The target was RelE, the toxin of a toxin–antitoxin addiction module from Gammaproteobacteria, and the sequence used may represent a single domain. The site comprised a helical face, an adjoining strand and loop, and helical residues near the N-terminus. The binder was a 119-residue nanobody. All structures and outcomes were computed, and no binding was measured.

Target sequence: MRVFITDDFAKFMSKTLLSNADIMQVAAEVNSGLFDADLGGVLKKRIGAKGISKRDANRSIIALKRDDRIYFIDGWRKADVSKTGKEIPDKLLDAYRLVGRSLLAANEQQIQKDIQAGLLIEVGSER

Starting nanobody: QVQLVESGGGLVQAGGSLRLSCAASGYTDSIFLMGWYRQAPGKERELVAGIFRSSGTTYYADSVKGRFTISRDNAKNTVYLQMNSLKPEDTAVYYCAAFDRRGGFYEYWGQGTQVTVSS

Co-folded model of the target and the binder:
């Protein structure tokens, strides 16, 4: 199982005190089919928080899966989406699907270029 | 709140090029994704291209891949859409959009700019 995060997701992890170990556990769950919704090829999953109140504890993430590759591309706290209406607006979901198709179609050469450019980070690699 | 102002639309012959601009102003710090959408008469608004603000990762609809390039100038808070090899089916109103995570999933839209591609 290989796990990748976007730079934007890494900022979400930092803001919400999610560790690489936390994300590797979430990736194992996604890889085994444990997620809350399949939104046309993009997977939404709720995750628990540690050391935070229950009202701010719930987080949601957007994951992509193909074979043994798991990508995390975005995340948010439930408290940050308290407005009425859809949690994910339709036009944002379109963008996630487009991002998903692009990332999942990439070959290893393109993945390494994205890593060198700082657009992707492989989690659980030796450092 | 965020304001988006598009420019650069117009009439062009098939095979030609246009460059669209979208200037963002206001409280832009929490914008994580900007993009271009288009709406042809009688059709729903569709995503054309997107760019993540921090990483600069770009994504394209299959119908424009290889012909359109989205880019960004961080100093000007501006995104661009370079449209090459234009086809009559690219005729639409093009909208800039920005997505903000602060306090919920806010979406902001520009006024739209008309692109007309004649055969």
């Amino acid at each position: 199982m290989r796990v990748f995060i976007t730079d934007d997701f890494a900022k979400f992890m930092s803001k919400t005190l999610l560790s690489n170990a936390d994300i590797m556990q979430v990736a194992a769950e996604v890889n085994s089919g444990l997620f809350d919704a399949d939104l046309g090829g993009v997977l939404k999953k709720r995750i628990g928080a540690k050391g935070i109140s229950k009202r701010d504890a719930n987080r949601s993430i957007i994951a992509l899966k193909r074979d043994d590759r798991i990508y995390f591309i975005d995340g948010w706290r439930k408290a940050d989406v308290s407005k009425t209406g859809k949690e994910i607006p339709d036009k944002l979901l379109d963008a996630y699907r487009l991002v998903g198709r692009s990332l999942l179609a990439a070959n290893e050469q393109q993945i390494q270029k994205d890593i060198q450019a700082g657009l992707l980070i492989e989690v659980g690699s030796e450092r | 709140q965020v304001q988006l102002v598009e420019s650069g639309g117009g009439l062009v012959q098939a095979g030609g090029s246009l460059r669209l601009s979208c200037a963002a102003s206001g409280y832009t710090d929490s914008i994580f994704l900007m993009g271009w959408y288009r709406q042809a008469p009688g059709k729903e608004r569709e995503l054309v291209a997107g760019i993540f603000r921090s990483s600069g990762t770009t994504y394209y609809a299959d119908s424009v891949k290889g012909r359109f390039t989205i880019s960004r100038d961080n100093a000007k808070n501006t995104v661009y859409l370079q449209m090459n090899s234009l086809k009559p089916e690219d005729t639409a109103v093009y909208y800039c959009a920005a997505f903000d995570r602060r306090g919920g999933f806010y979406e902001y839209w520009g006024q739209g700019t008309q692109v007309t591609v004649s055969s």

Residues are numbered sequentially along each chain, not by an antibody scheme. Initially, the nanobody's framework met target Lys91, Ala95 and Leu98, while CDR1 touched target Leu92. CDR2 reached from target Asp7 across to Ser102, and CDR3 covered target residues between Asp74 and Leu92. Each candidate was made from, and compared with, the best design so far, called the working design.

## Candidate 1: position 32

Binder Phe32 in CDR1, which packed against target Leu92, was changed to Trp. After this substitution, the predicted affinity was lower, and the working design stood. No reliable pose emerged, so the new contacts were unknown. The larger indole may have been difficult to accommodate.

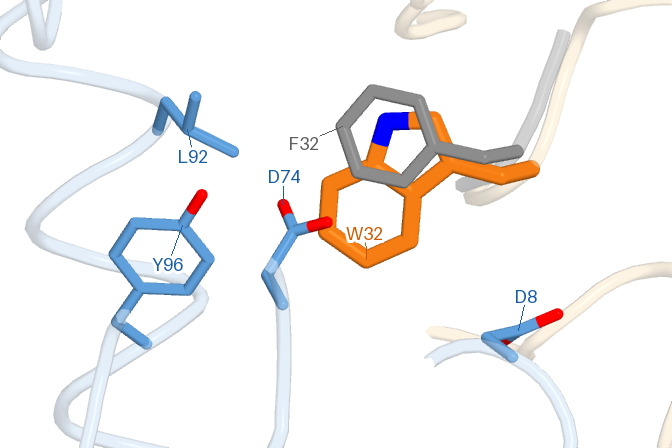
Phe32 to Trp, with the old side chain in gray, the new one in orange and target Asp8, Asp74, Leu92 and Tyr96 in blue. Here and below, any dashes link polar atoms that lie close in one sampled model; a bond that most other predictions lack is treated as absent in the text.

## Candidate 2: positions 59 and 99

This candidate combined Tyr59 to Asp in CDR2 with Phe99 to Ser in CDR3. The tyrosine had rested on target Leu98, Val99 and Ser102, and the phenylalanine on target Lys91 and Leu92. For this pair, the model expected binding to fall, and neither was kept. The binder could not be placed confidently. Small polar groups probably covered these largely nonpolar surfaces poorly, although the two effects could not be separated.

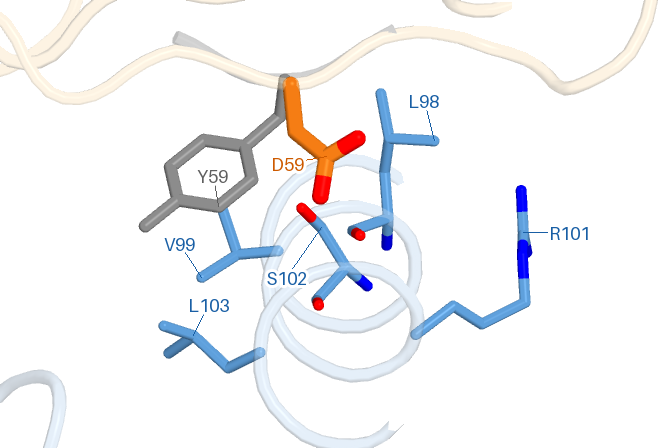
Tyr59 to Asp, laid onto the earlier design's pose, near target Leu98, Val99 and Ser102.

## Candidate 3: positions 33 and 105

Leu33 to Phe in CDR1 was paired with Phe105 to Leu in CDR3. Leu33 had only grazed target Leu92 and Ala95, whereas Phe105 lay against target Trp76, Val81, Glu87, Pro89 and Leu92. With both substitutions, engagement with the target was predicted to be enhanced, and this became the working design. Phe33 packed on target Ala95, Leu105 retained target Pro89 and Leu92, and binder Glu107 gained contact with Pro89. A larger ring may have filled space over the small alanine, but neither substitution was tested alone.

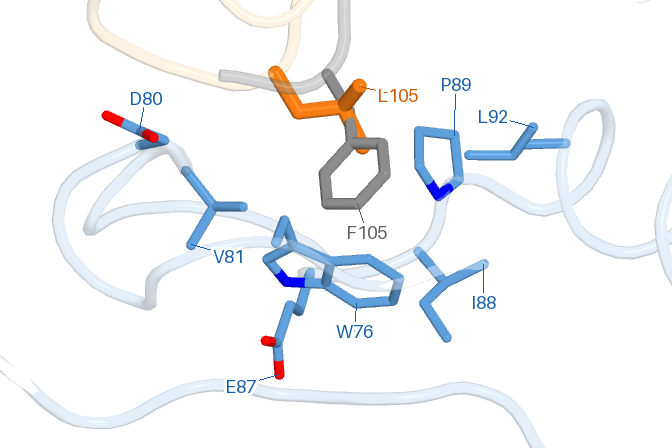
Phe105 to Leu, among target Trp76, Val81, Glu87, Pro89 and Leu92.

## Candidate 4: positions 54 and 57

Here Ser54 to Pro and Thr57 to Val, both in CDR2, were examined. The serine had hydrogen-bonded to target Asp8, and the threonine had brushed target Leu119. Predicted binding was essentially unaffected, so the working design was retained. Pro54 packed against target Asp8 and Lys11, and Val57 against Leu119, while binder Glu107 left target Pro89. New packing may have offset the lost interactions.

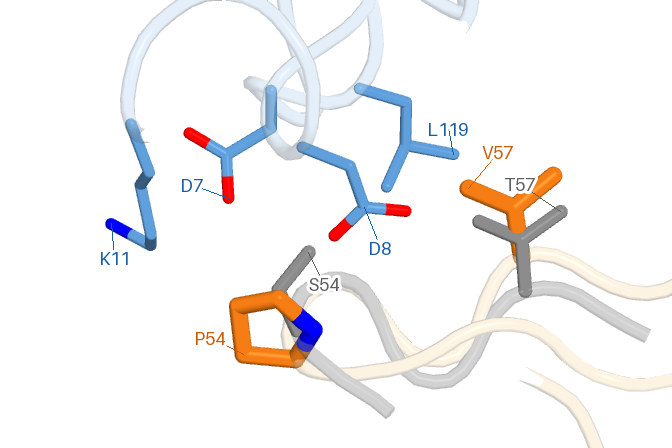
Ser54 to Pro and Thr57 to Val, with target Asp7, Asp8, Lys11 and Leu119.

## Candidate 5: position 99

Phe99 to Ser was now made alone, replacing a CDR3 ring that contacted target Pro89, Lys91 and Leu92. After this substitution, the computed affinity was much lower, and the candidate was discarded. No dependable pose was found. The ring probably supplied important cover for the proline, the leucine and the aliphatic part of the lysine, which serine was too short and polar to replace.

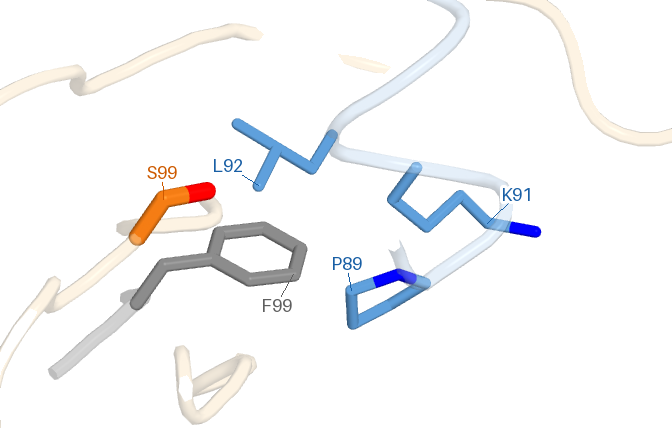
Phe99 to Ser, beside target Pro89, Lys91 and Leu92.

## Candidate 6: position 57

Binder Thr57, in marginal contact with target Leu119, was changed to Ala. For this substitution, the model expected binding to rise, and it was carried forward. Ala57 remained just as marginal, and binder Glu107 lost its packing on target Pro89. The contacts did not explain the gain.

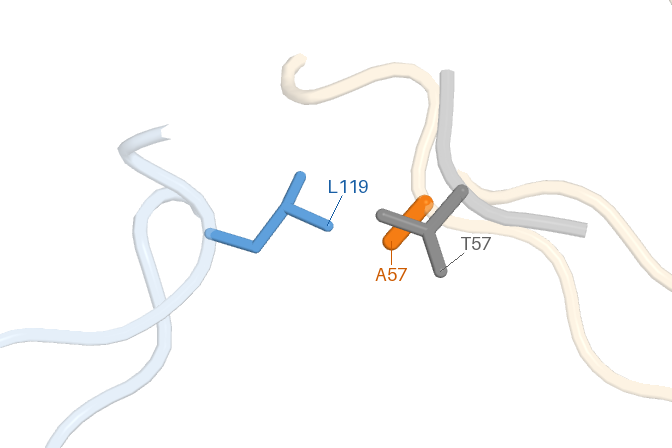
Thr57 to Ala, near target Leu119.

## Candidate 7: positions 33 and 99

Phe33 to Met and Phe99 to Leu replaced the binder rings lying on target Ala95 and on target Pro89, Lys91 and Leu92, respectively. With these substitutions, engagement was predicted to be severely impaired, and both phenylalanines stayed. The complex had no trustworthy pose. Since both replacements were hydrophobic, ring shape or size probably mattered at one or both positions.

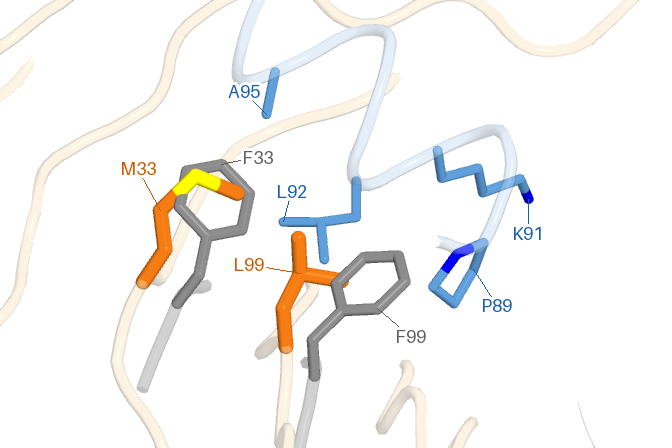
Phe99 to Leu and Phe33 to Met, with target Pro89, Lys91, Leu92 and Ala95.

## Candidate 8: positions 54 and 107

Here Ser54 to Arg in CDR2 and Glu107 to Asp in CDR3 were examined. Ser54 had packed against and hydrogen-bonded to target Lys11, while Glu107 had scarcely reached target Pro89. Predicted binding was greatly diminished, and the pair was dropped. The binder's placement was unresolved. A long cation beside target Lys11 may have caused crowding or repulsion, although Asp107 could also have contributed.

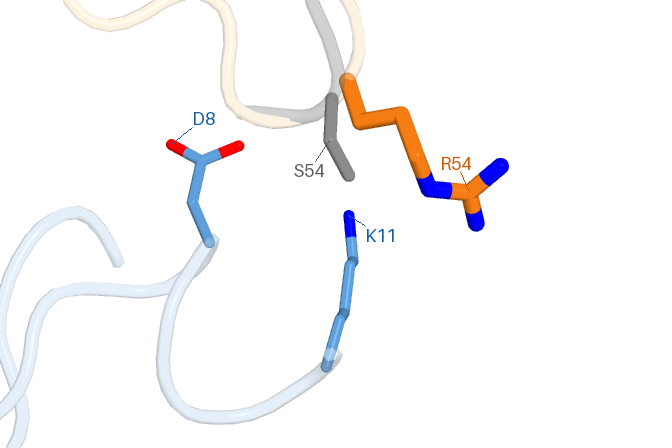
Ser54 to Arg, laid onto the earlier design's pose, near target Asp8 and Lys11.

## Candidate 9: positions 34 and 53

Met34 to Ser in CDR1 and Arg53 to Ile in CDR2 altered residues that had no persistent contact with the target. After these substitutions, the predicted affinity was higher, and both entered the working design. Neither new residue made steady contact, and binder Phe99 no longer packed on target Pro89. An indirect effect on loop shape was possible, but the contacts offered no explanation.

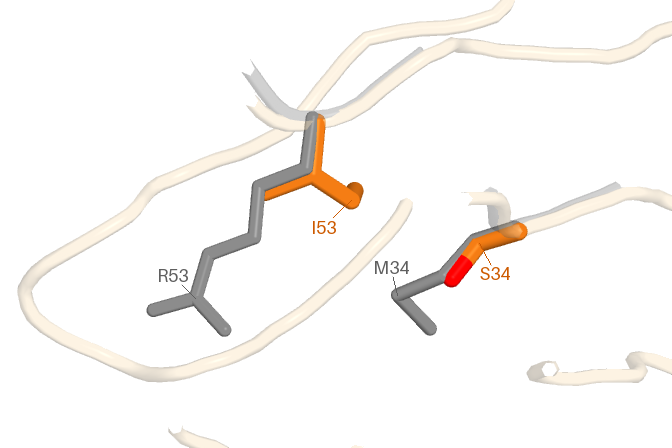
Arg53 to Ile and Met34 to Ser, with no target residue close enough to be drawn.

## Candidate 10: positions 50 and 59

Gly50 to Tyr was combined with Tyr59 to Val in CDR2. Gly50 had lain just within reach of target Leu98, while Tyr59 covered target Leu98, Val99 and Ser102. For this pair, the model expected binding to fall sharply, and it was not adopted. Tyr50 took over target Val99, while Val59 kept Leu98 and Ser102. Binder Phe32 gained target Asp74, and binder Phe52 gained target Thr6 and Leu119. However, binder Leu47 lost target Asp94, and binder Ser55 lost target Asp7 and Asp8. This rearrangement suggested that bulk at position 50 may have displaced the binder, though its effect was not isolated.

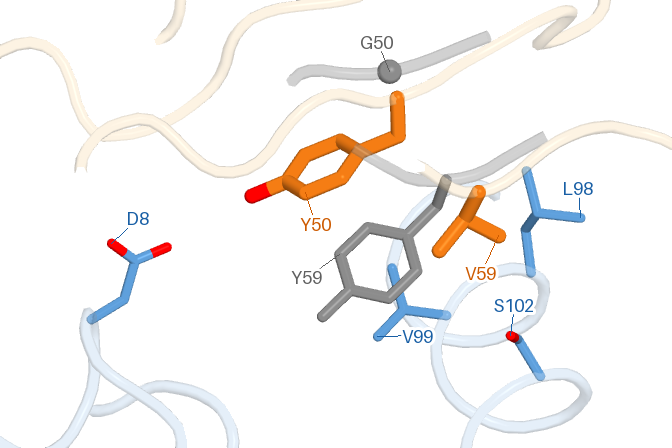
Tyr59 to Val and Gly50 to Tyr, with target Asp8, Leu98, Val99 and Ser102.

## Candidate 11: positions 59 and 101

Tyr59 to Phe, on the same target patch, accompanied Arg101 to Trp in CDR3. The arginine had formed a salt bridge with target Asp74, packed on Trp76 and hydrogen-bonded to Tyr96. With both substitutions, engagement was predicted to be strongly impaired, and the working design stood. Phe59 preserved the tyrosine's packing, and Trp101 lay against target Trp76 and Val81 without the polar interactions. In CDR2, Ser54 and Ala57 gained contacts, while Ser55 lost its backbone hydrogen bond to target Asp8. Loss of the arginine's charge and hydrogen bonding was the likelier cause.

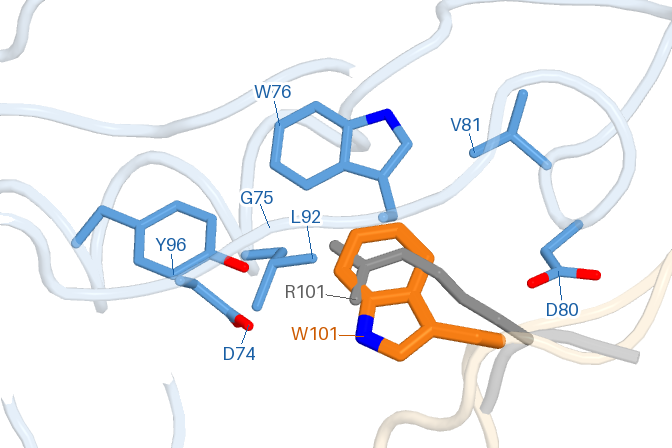
Arg101 to Trp, among target Asp74, Trp76, Val81 and Tyr96.

## Candidate 12: positions 58 and 100

Here Thr58 to Ala in CDR2 and Asp100 to Val in CDR3 were examined. Neither original residue had touched the target consistently. Predicted binding was enhanced, and both substitutions were carried forward. The new residues also lacked steady contacts, but binder Arg101 gained packing on target Val81, and binder Gly103 formed backbone-to-backbone hydrogen bonds with target Asp80 and Ser82. Val100 may have favored a better-fitting CDR3 conformation, although Ala58 could not be excluded as a contributor.

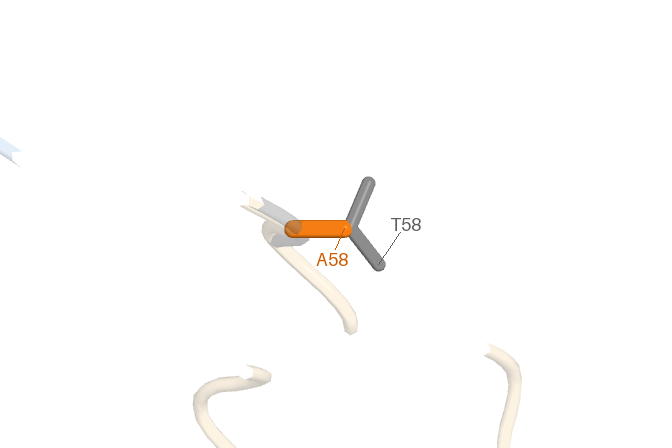
Thr58 to Ala, with no target residue near enough to be drawn.

## Candidate 13: position 59

Tyr59 to Pro alone removed the binder ring covering target Leu98, Val99 and Ser102. After this substitution, the predicted affinity was about the same, and Tyr59 was retained. Pro59 packed on target Ala95, Leu98 and Val99. Binder Phe33 gained target Leu92, and binder Phe52 exchanged target Asp8 for Ala95 and Tyr96. Binder Ser54 lost its hydrogen bond to target Lys11, and binder Arg101 left target Val81. Nonpolar repacking apparently compensated, so an aromatic ring did not seem essential here.

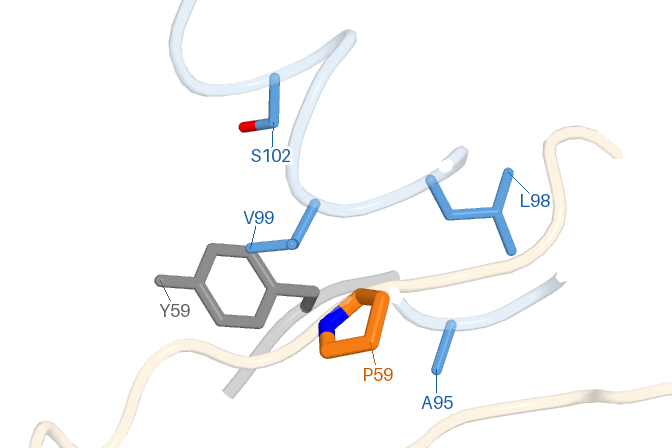
Tyr59 to Pro, with target Ala95, Leu98, Val99 and Ser102.

## Candidate 14: position 52

Binder Phe52 in CDR2, which packed on target Asp8 and Val99, was changed to Trp. For this substitution, the model expected binding roughly to hold, and the working design was unchanged. Trp52 kept target Val99 and traded Asp8 for Asp74 and Tyr96. The position appeared to have room for a larger ring, without a clear benefit.

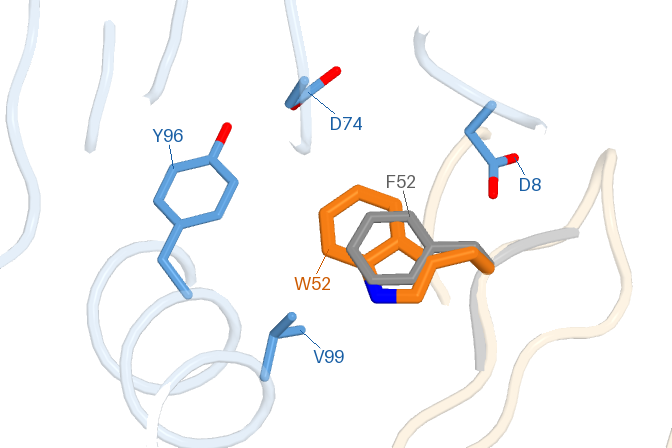
Phe52 to Trp, among target Asp8, Asp74, Tyr96 and Val99.

## Candidate 15: positions 59 and 101

Tyr59 to Leu was paired with Arg101 to His. The tyrosine had covered target Leu98, Val99 and Ser102, and the arginine had engaged target Asp74, Trp76, Val81 and Tyr96. With these substitutions, engagement was predicted to be impaired, and neither was kept. Leu59 lost target Ser102, while His101 retained Trp76 and made only a hydrogen bond to Asp74. Among other shifts, binder Gly103 moved its backbone bond from target Asp80 to Ala79, and binder Leu47 and Ser55 lost interactions. The shorter, mostly neutral histidine probably replaced arginine only in part, though Leu59 may have shared responsibility.

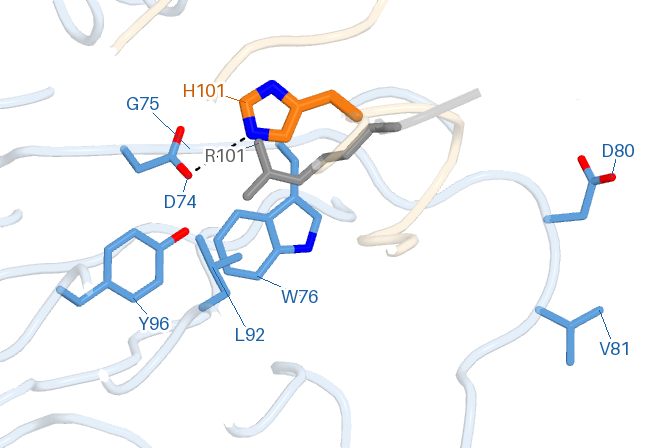
Arg101 to His, among target Asp74, Trp76, Val81 and Tyr96.

## Candidate 16: positions 59 and 101

Here Tyr59 to Leu was examined with Arg101 to Thr, starting from the same tyrosine and arginine contacts. Predicted binding was greatly diminished, and the candidate was set aside. Leu59 touched only target Leu98, and Thr101 made no lasting contact. Binder Gly103 lost its backbone bonds to target Asp80, Ser82 and Lys83, although binder Leu105 gained one to Asp80. Because the preceding candidate also carried Leu59, the steeper decline pointed to position 101, where threonine was probably too short to reach the target and steady the loop.

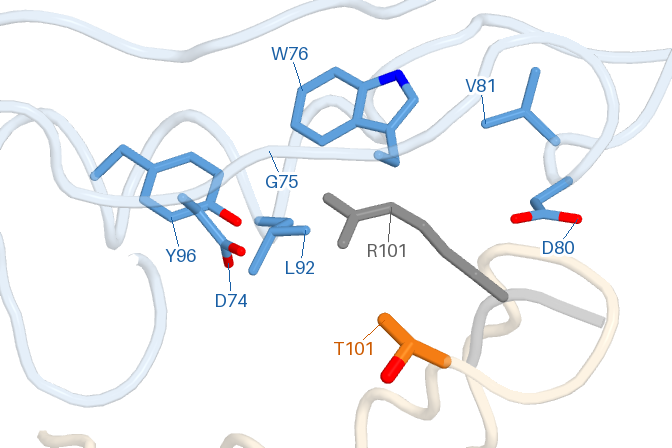
Arg101 to Thr, with target Asp74, Trp76, Asp80, Val81 and Tyr96.

## The resulting design

Candidate 12 was the best overall, with a confidently modelled interface and far better predicted binding than the start. It carried Leu33 to Phe, Met34 to Ser, Arg53 to Ile, Thr57 to Ala, Thr58 to Ala, Asp100 to Val and Phe105 to Leu.

Final sequence: QVQLVESGGGLVQAGGSLRLSCAASGYTDSIFFSGWYRQAPGKERELVAGIFISSGAAYYADSVKGRFTISRDNAKNTVYLQMNSLKPEDTAVYYCAAFVRRGGLYEYWGQGTQVTVSS

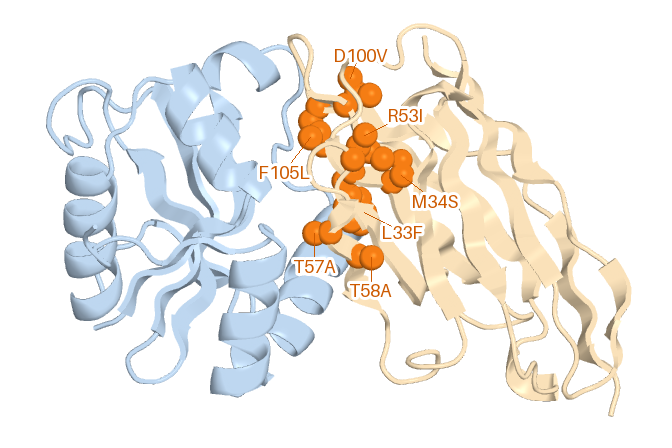
The whole final complex, with the target in pale blue, the binder in pale orange and side chains that differ from the start as orange spheres.

The predictions favored nonpolar cover along the target helix from Lys91 to Ser102. Binder Phe99 on target Lys91 and Leu92 had the clearest support, accompanied by binder Phe32, Phe33, Leu47 and Leu105. Framework Tyr37, Arg45 and Trp109 also held target Lys91, but were never varied. Near target Val99, binder position 52 accepted Phe or Trp, and position 59 accepted Tyr or Pro.

On the polar side, the predictions favored the long, positive binder Arg101 against target Asp74, Trp76 and Tyr96. Binder Gly103 and Gly104 supplied backbone bonds to the target's Asp80 to Lys83 segment, and small CDR2 serines met target Asp7, Asp8 and Lys11. Ala57 was preferred to Thr, and other gains came from pairs of substitutions outside direct contact.

The predictions argued against Ser at binder position 99 and Trp at 32. On the evidence of paired substitutions only, they also disfavored replacing Arg101, exchanging Phe33 and Phe99 together for nonaromatic residues, and placing Tyr at 50 or Arg at 54.